# A minibinder against a bacterial colicin D immunity protein domain

The target was a bacterial protein containing a colicin D immunity protein domain.

Target sequence: MTKREQLYYLLEAFKRGEYDIPTFCEAYQDVFYPDIPYDELTHSELAVFDALGEVVARFSPHEDDFKACPGFYRTAKEIEAAIQKASSDLSKQS

Starting binder: GPRRARRRVTIYAPDGRVIEVVGRQTESPNVLEVELPDGTVLDLVRDWPPGRPPRLIVRRPPRLRSPETLAILIAAANADYFDWDEEVEDAQ

All structures and binding effects here were computed rather than measured, so they may be mistaken.

## Binder loops near the target's Asp30 and Pro34

We began with Arg60Tyr in the binder, and the predicted effect was neutral. Arginine had formed salt bridges with the target's Glu26 and Asp30. Tyrosine replaced these with hydrogen bonds to Asp30 and the Glu26 backbone, while the binder's Arg59 lost its hydrogen bond to the target's Tyr33 backbone. Gains and losses perhaps cancelled. The starting design remained the reference, the leading design on which each variant was built and against which it was judged.

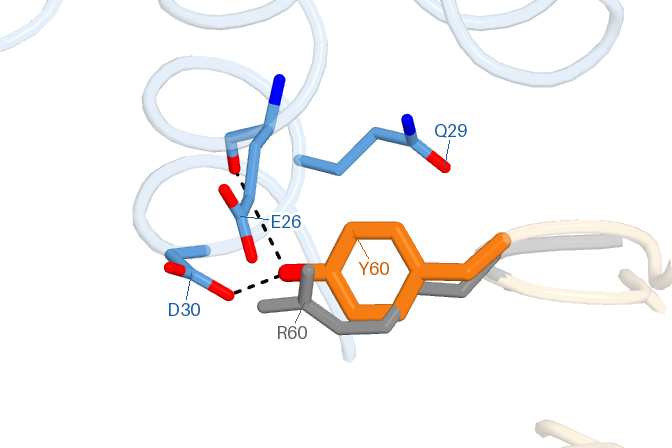
Arg60Tyr beside the target's Glu26, Gln29 and Asp30, with the old side chain gray, the new one orange and target residues blue. Each close-up shows one of several predicted models, with close polar atoms joined by dashes; the description keeps to bonds found in a majority of the models.

Ser28Glu had a negative predicted effect. The binder's small serine had only grazed the target's Pro34, and glutamate rested against it more fully. However, it also brought a negative charge near the target's Asp35, and repulsion may have outweighed the added contact.

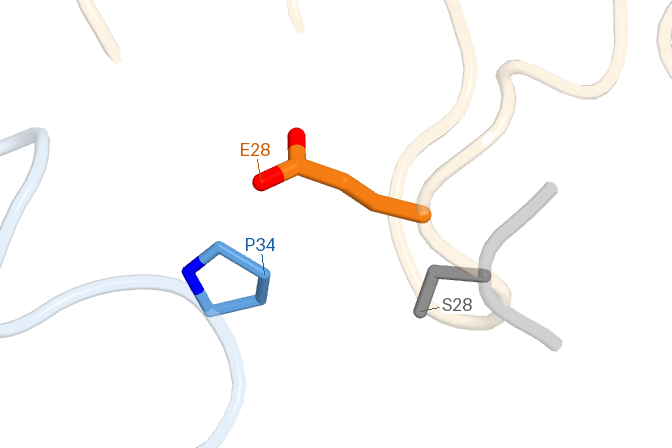
Ser28Glu with the target's Pro34.

For Ser28His, the predicted effect was positive. Histidine lay against the target's Pro34 and Asp35 and hydrogen-bonded to the aspartate. Farther away, the binder's Pro61 gained contact with the target's Phe72 and Tyr73, and the backbone of binder Pro62 bonded to that tyrosine. A ring able to donate a hydrogen bond seemed well suited to a proline beside an acid. This variant became the reference.

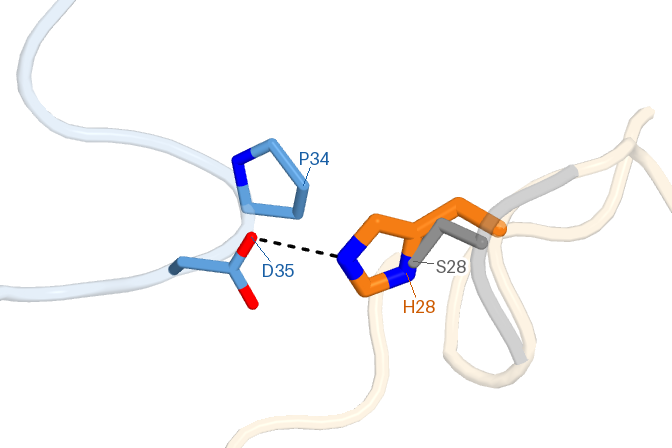
Ser28His with the target's Pro34 and Asp35.

## The sheet facing the target's Tyr33, Tyr38 and Asp50

Asp47Ile came with a strongly negative predicted effect. From the binder's fourth strand, aspartate had touched the target's Ile36 and hydrogen-bonded to Tyr38. Isoleucine reached the target's Tyr33, Pro34 and Ile36, but its side chain could not make that bond, and the binder's Arg59 and Pro61 lost contacts too. Extra hydrophobic contact was apparently a poor trade for a well-placed polar group.

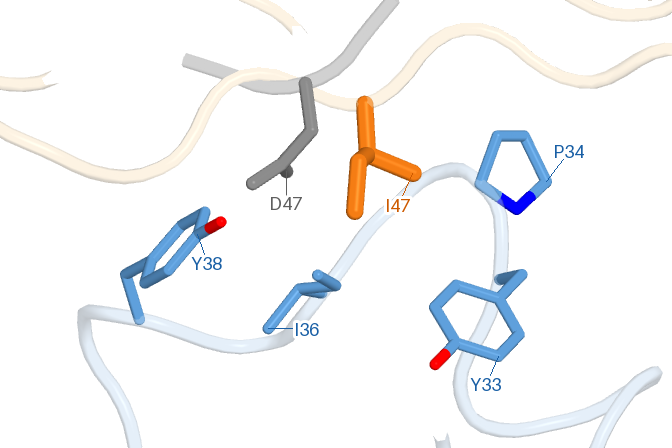
Asp47Ile among the target's Tyr33, Pro34, Ile36 and Tyr38.

On the binder's fifth strand, Arg55Glu gave a negative predicted effect. Arginine had formed a salt bridge with the target's Asp50, whereas glutamate found no lasting partner. The swap removed an attraction and probably added repulsion between the acids.

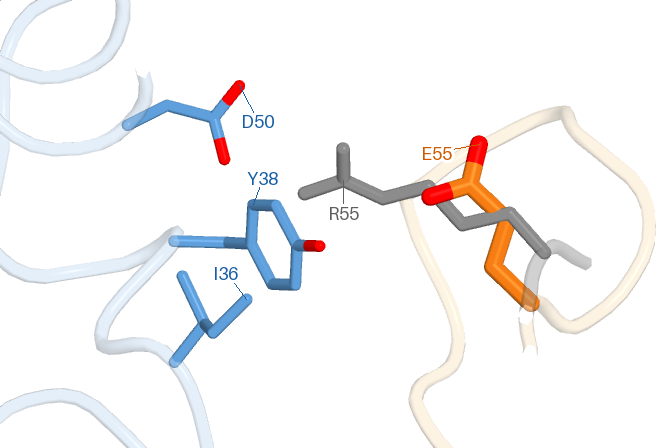
Arg55Glu near the target's Ile36, Tyr38 and Asp50.

The predicted effect of Ile57Leu, on the same strand, was also negative. Both side chains sat against the target's Tyr33, so the contacts offered no explanation. Isoleucine branches close to the backbone, a shape that favors strands, and it may simply have fitted better.

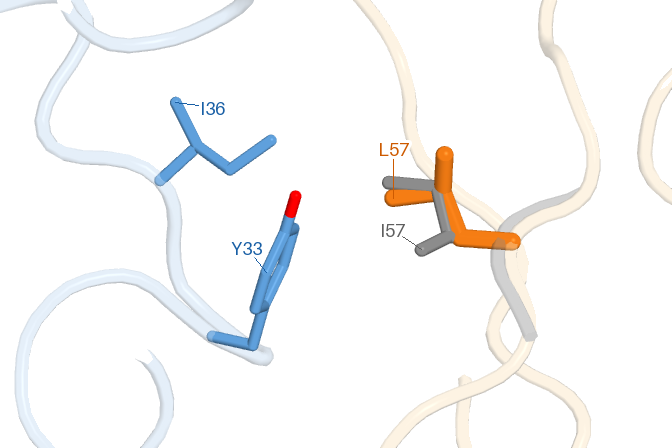
Ile57Leu beside the target's Tyr33 and Ile36.

With Trp48Pro, in the loop after the binder's fourth strand, the predicted effect was severely negative. Tryptophan had only brushed the target's Tyr38, yet this variant could not be placed reliably on the target. Proline restricts the backbone and may have distorted the loop, whose Pro49 and Pro50 leaned on that same tyrosine.

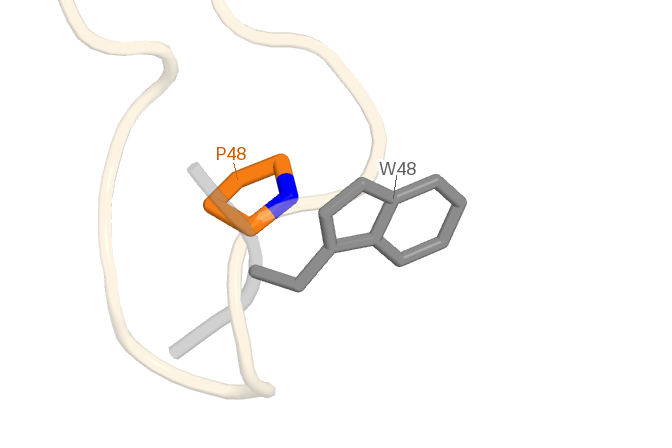
Trp48Pro laid onto the earlier design's pose, with no target residue close enough to be drawn.

Arg55His proved strongly negative in its predicted effect. The salt bridge to the target's Asp50 disappeared, and histidine made no persistent contact in its place. Being shorter and mostly uncharged, it presumably could not stand in for arginine, though why it fared below glutamate was unclear.

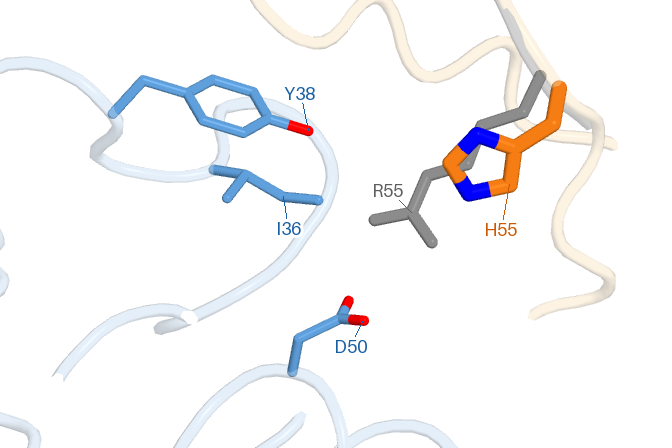
Arg55His near the target's Ile36, Tyr38 and Asp50.

A large negative effect was predicted for Asp47Pro. No dependable binding arrangement emerged, so there were no new contacts to inspect. Like isoleucine, proline lacked the group that had bonded to the target's Tyr38, and it may also have disrupted the binder's strand.

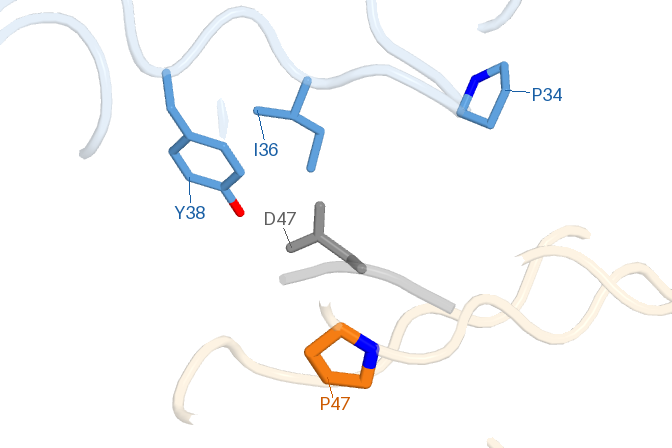
Asp47Pro laid onto the earlier design's pose, near the target's Pro34, Ile36 and Tyr38.

The next variant combined His28Arg, Pro50Lys, Ile57Tyr and Arg60Asn, and its predicted effect was heavily negative. In the reference, these binder positions had engaged the target's Pro34 and Asp35, Tyr38, Tyr33, and Gln29 and Asp30, respectively. With all of them altered, the placement of the binder became uncertain, and no single swap could be blamed.

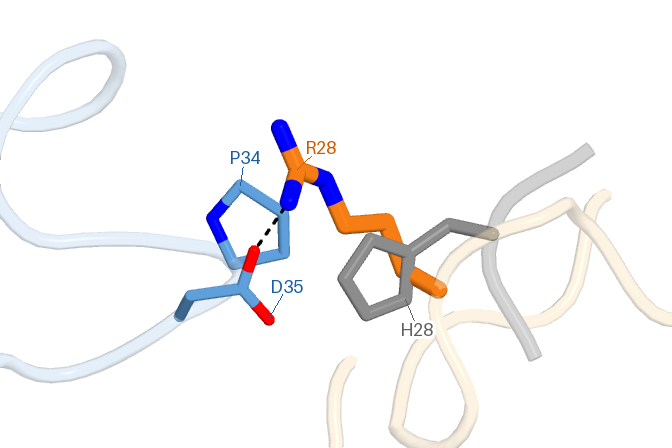
His28Arg with the target's Pro34 and Asp35.

Ile57Thr produced a negative predicted effect. Threonine still touched the target's Tyr33 and kept isoleucine's branching, but it was smaller and more polar. Together with the leucine result, this suggested that both shape and hydrophobic bulk mattered against that ring.

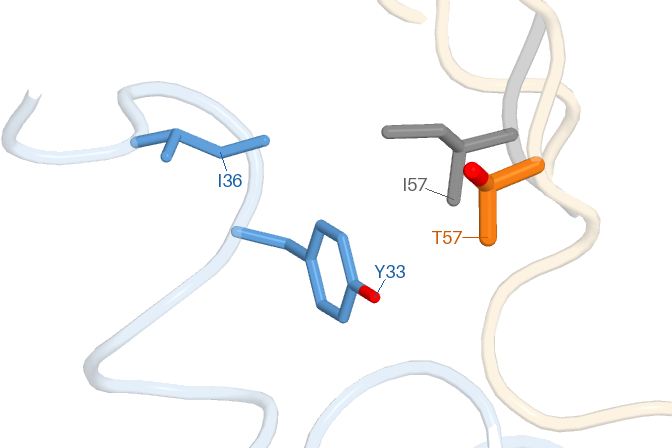
Ile57Thr beside the target's Tyr33 and Ile36.

For Arg55Trp, the predicted effect was negative as well. The large ring merely skimmed the target's Ile36, Tyr38 and Asp50, and the binder's Pro61 lost contact with the target's Phe72 and Tyr73. Every replacement of Arg55 had forfeited the salt bridge, which pointed to a need for a long, positively charged side chain.

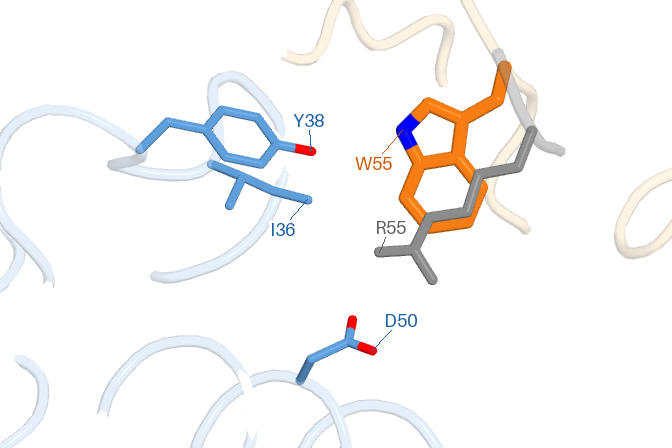
Arg55Trp near the target's Ile36, Tyr38 and Asp50.

Val45Ile, on the binder's fourth strand, had a positive predicted effect. Like valine, isoleucine rested on the target's Pro34, and its extra carbon may have filled the space more snugly. The contacts alone did not explain the gain: no new partner appeared, and the binder's Pro61 and Arg63 lost interactions. The swap joined His28 in the new reference.

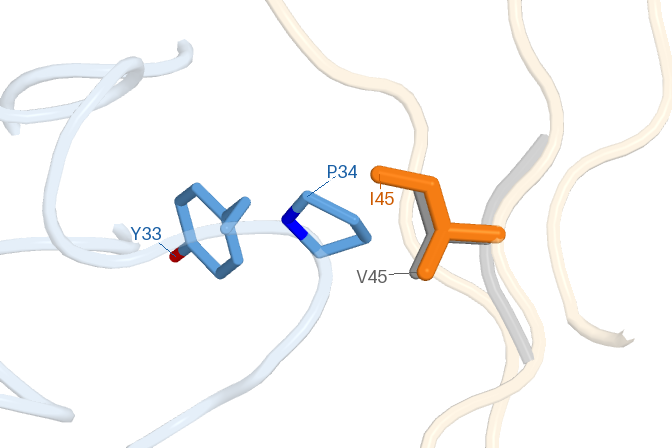
Val45Ile with the target's Tyr33 and Pro34.

## The binder's helix and its surroundings

Pro67Glu, in the binder's first helix, left predicted binding essentially unchanged. Neither residue made sustained contact with the target, which probably explained the tolerance. The reference kept its proline.

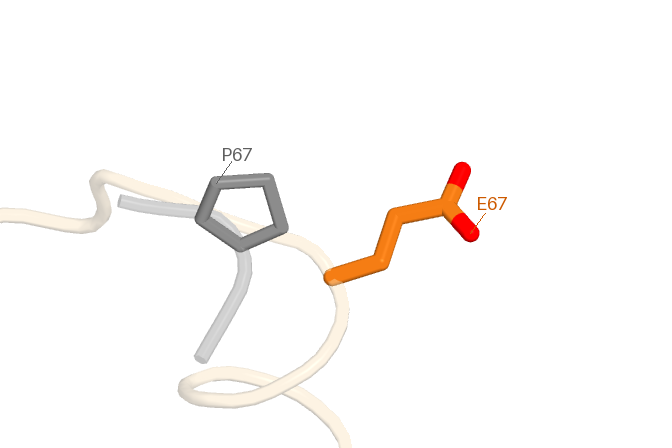
Pro67Glu, with no target residue close enough to be drawn.

Together, Asp47Val, Arg59Tyr, Leu70Met and Leu73Ile had a sharply negative predicted effect. Valine touched the target's Ile36 but gave up the hydrogen bond to Tyr38. The new tyrosine stayed against the target's Tyr33 and bonded to Asp30, while losing contact with Gln29. In the helix, methionine and isoleucine kept the leucines' respective target partners, Cys69 and Phe72. Losing Asp47 was a plausible cause, given the earlier swaps there, but this variant did not isolate it.

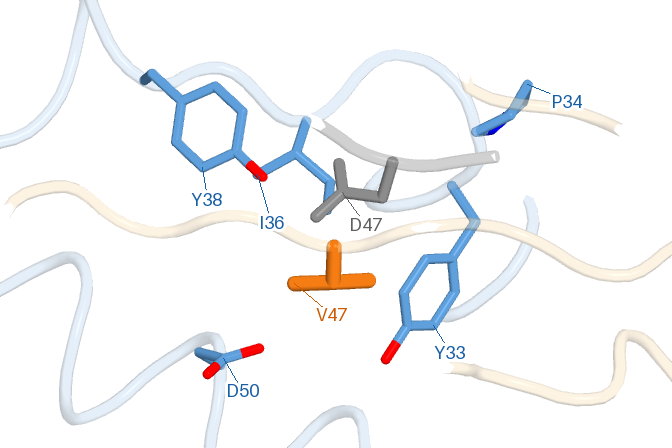
Asp47Val amid the target's Tyr33, Pro34, Ile36, Tyr38 and Asp50.

Near the end of the binder chain, Asp90Glu had a neutral predicted effect. The swap preserved the charge, and neither acid engaged the target consistently. It was not carried forward.

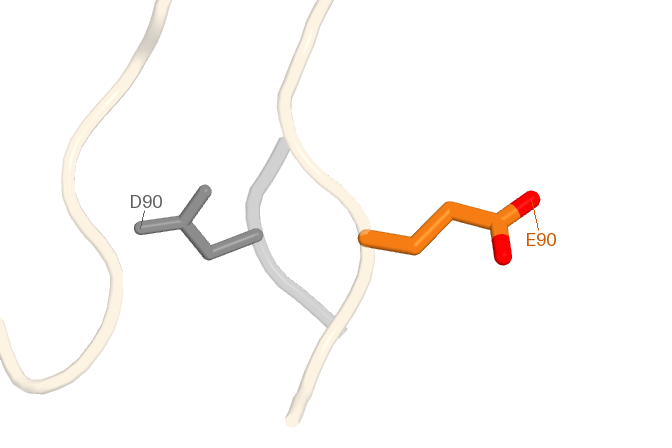
Asp90Glu, with no target residue close enough to be drawn.

When Val31Thr, Pro49Phe, Ile57Val and Leu73Tyr came together, the predicted effect was strongly negative. Each position kept its target partner: Pro34, Tyr38, Tyr33 and Phe72, respectively. Yet the binder shifted. Its Arg59 took over the salt bridge to the target's Asp30, while its Arg60 turned to the target's Phe59 backbone and Ser60. Keeping the same neighbors evidently did not guarantee the same fit, though the responsible swap remained unknown.

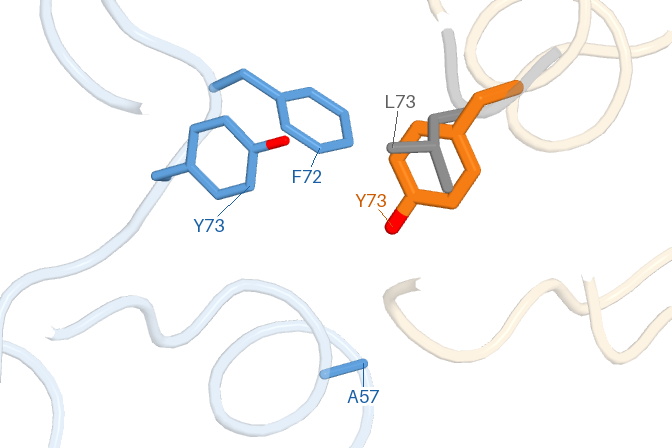
Leu73Tyr near the target's Ala57, Phe72 and Tyr73.

The combination of Trp48Tyr, Arg65Pro, Leu70Asn and Leu73Met yielded a positive predicted effect. Tyrosine, like tryptophan, only brushed the target's Tyr38. Proline settled against the target's Ala68 and Tyr73, where arginine had held no stable contact. Asparagine stayed beside the target's Cys69 and added a hydrogen bond to the Ala68 backbone, while flexible methionine spanned both Cys69 and Phe72.

Elsewhere, the binder's Ile45 reached the target's Tyr33 and its Val58 reached Phe72, although some contacts were lost, including the bond from the binder's Arg60 backbone to the target's Gln29. Fuller coverage of the patch from Ala68 to Tyr73 may have driven the gain, but no swap could be credited alone. All four entered the reference.

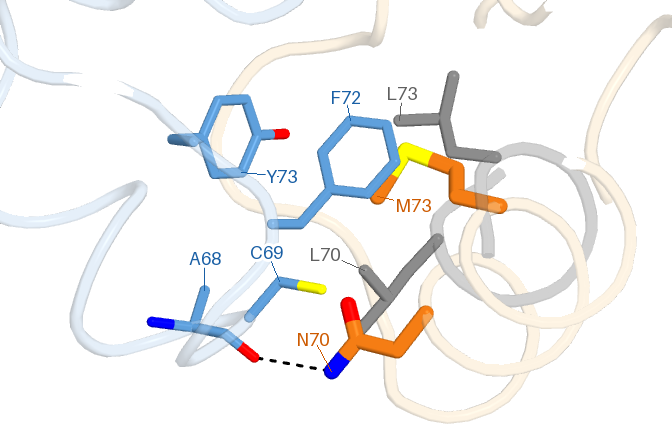
Leu73Met and Leu70Asn with the target's Ala68, Cys69, Phe72 and Tyr73.

Glu68Leu, in the binder's first helix, made no appreciable difference to predicted binding. Neither side chain stayed in touch with the target, so the added hydrophobic surface presumably had nothing to cover. The reference stood.

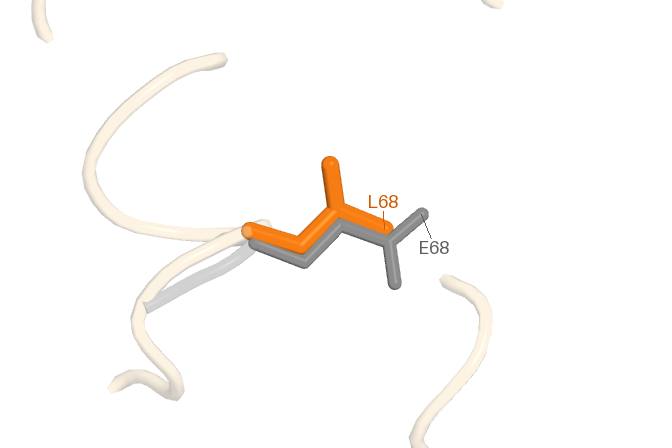
Glu68Leu, with no target residue close enough to be drawn.

## The interface as a whole

The best design carried Ser28His, Val45Ile, Trp48Tyr, Arg65Pro, Leu70Asn and Leu73Met. It was predicted to bind far better than the starting design, and its interface was modelled with confidence.

Final binder: GPRRARRRVTIYAPDGRVIEVVGRQTEHPNVLEVELPDGTVLDLIRDYPPGRPPRLIVRRPPRLPSPETNAIMIAAANADYFDWDEEVEDAQ

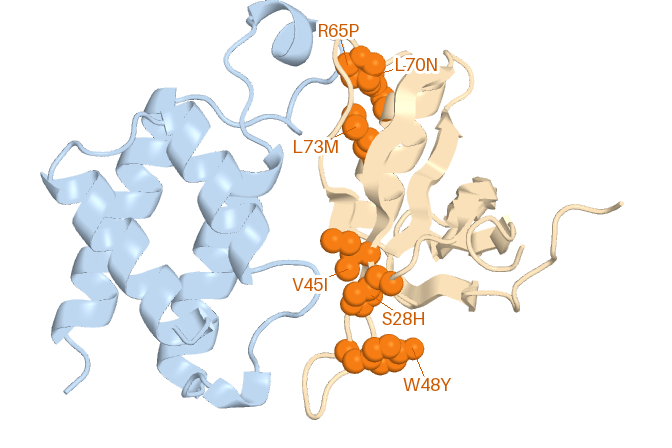
The whole final complex, with the target pale blue, the binder pale orange and side chains that differ from the start as orange spheres.

So what did this target want? Over its Tyr33 and Pro34, the predictions favored branched hydrophobic side chains, particularly the binder's Ile45 and Ile57, with Val31 alongside. Around that patch they favored specific polar partners: binder His28 for target Asp35, binder Asp47 for target Tyr38, and binder Arg55 for target Asp50.

At the target's Ala68, Cys69, Phe72 and Tyr73, the predictions favored close nonpolar contact plus a hydrogen bond to the backbone. The binder's Pro65, Asn70 and Met73 supplied these, although they were tested only as a group. Nearby, the binder's Arg63 paired with the target's Asp64 and Asp65, but was never varied.

The predictions argued against acids at binder positions 28 and 55, proline at 47 or 48, leucine or threonine at 57, and trading the polar contacts of Asp47 or Arg55 for hydrophobic bulk. Swaps at binder positions 67, 68 and 90, which did not engage the target, offered no predicted benefit.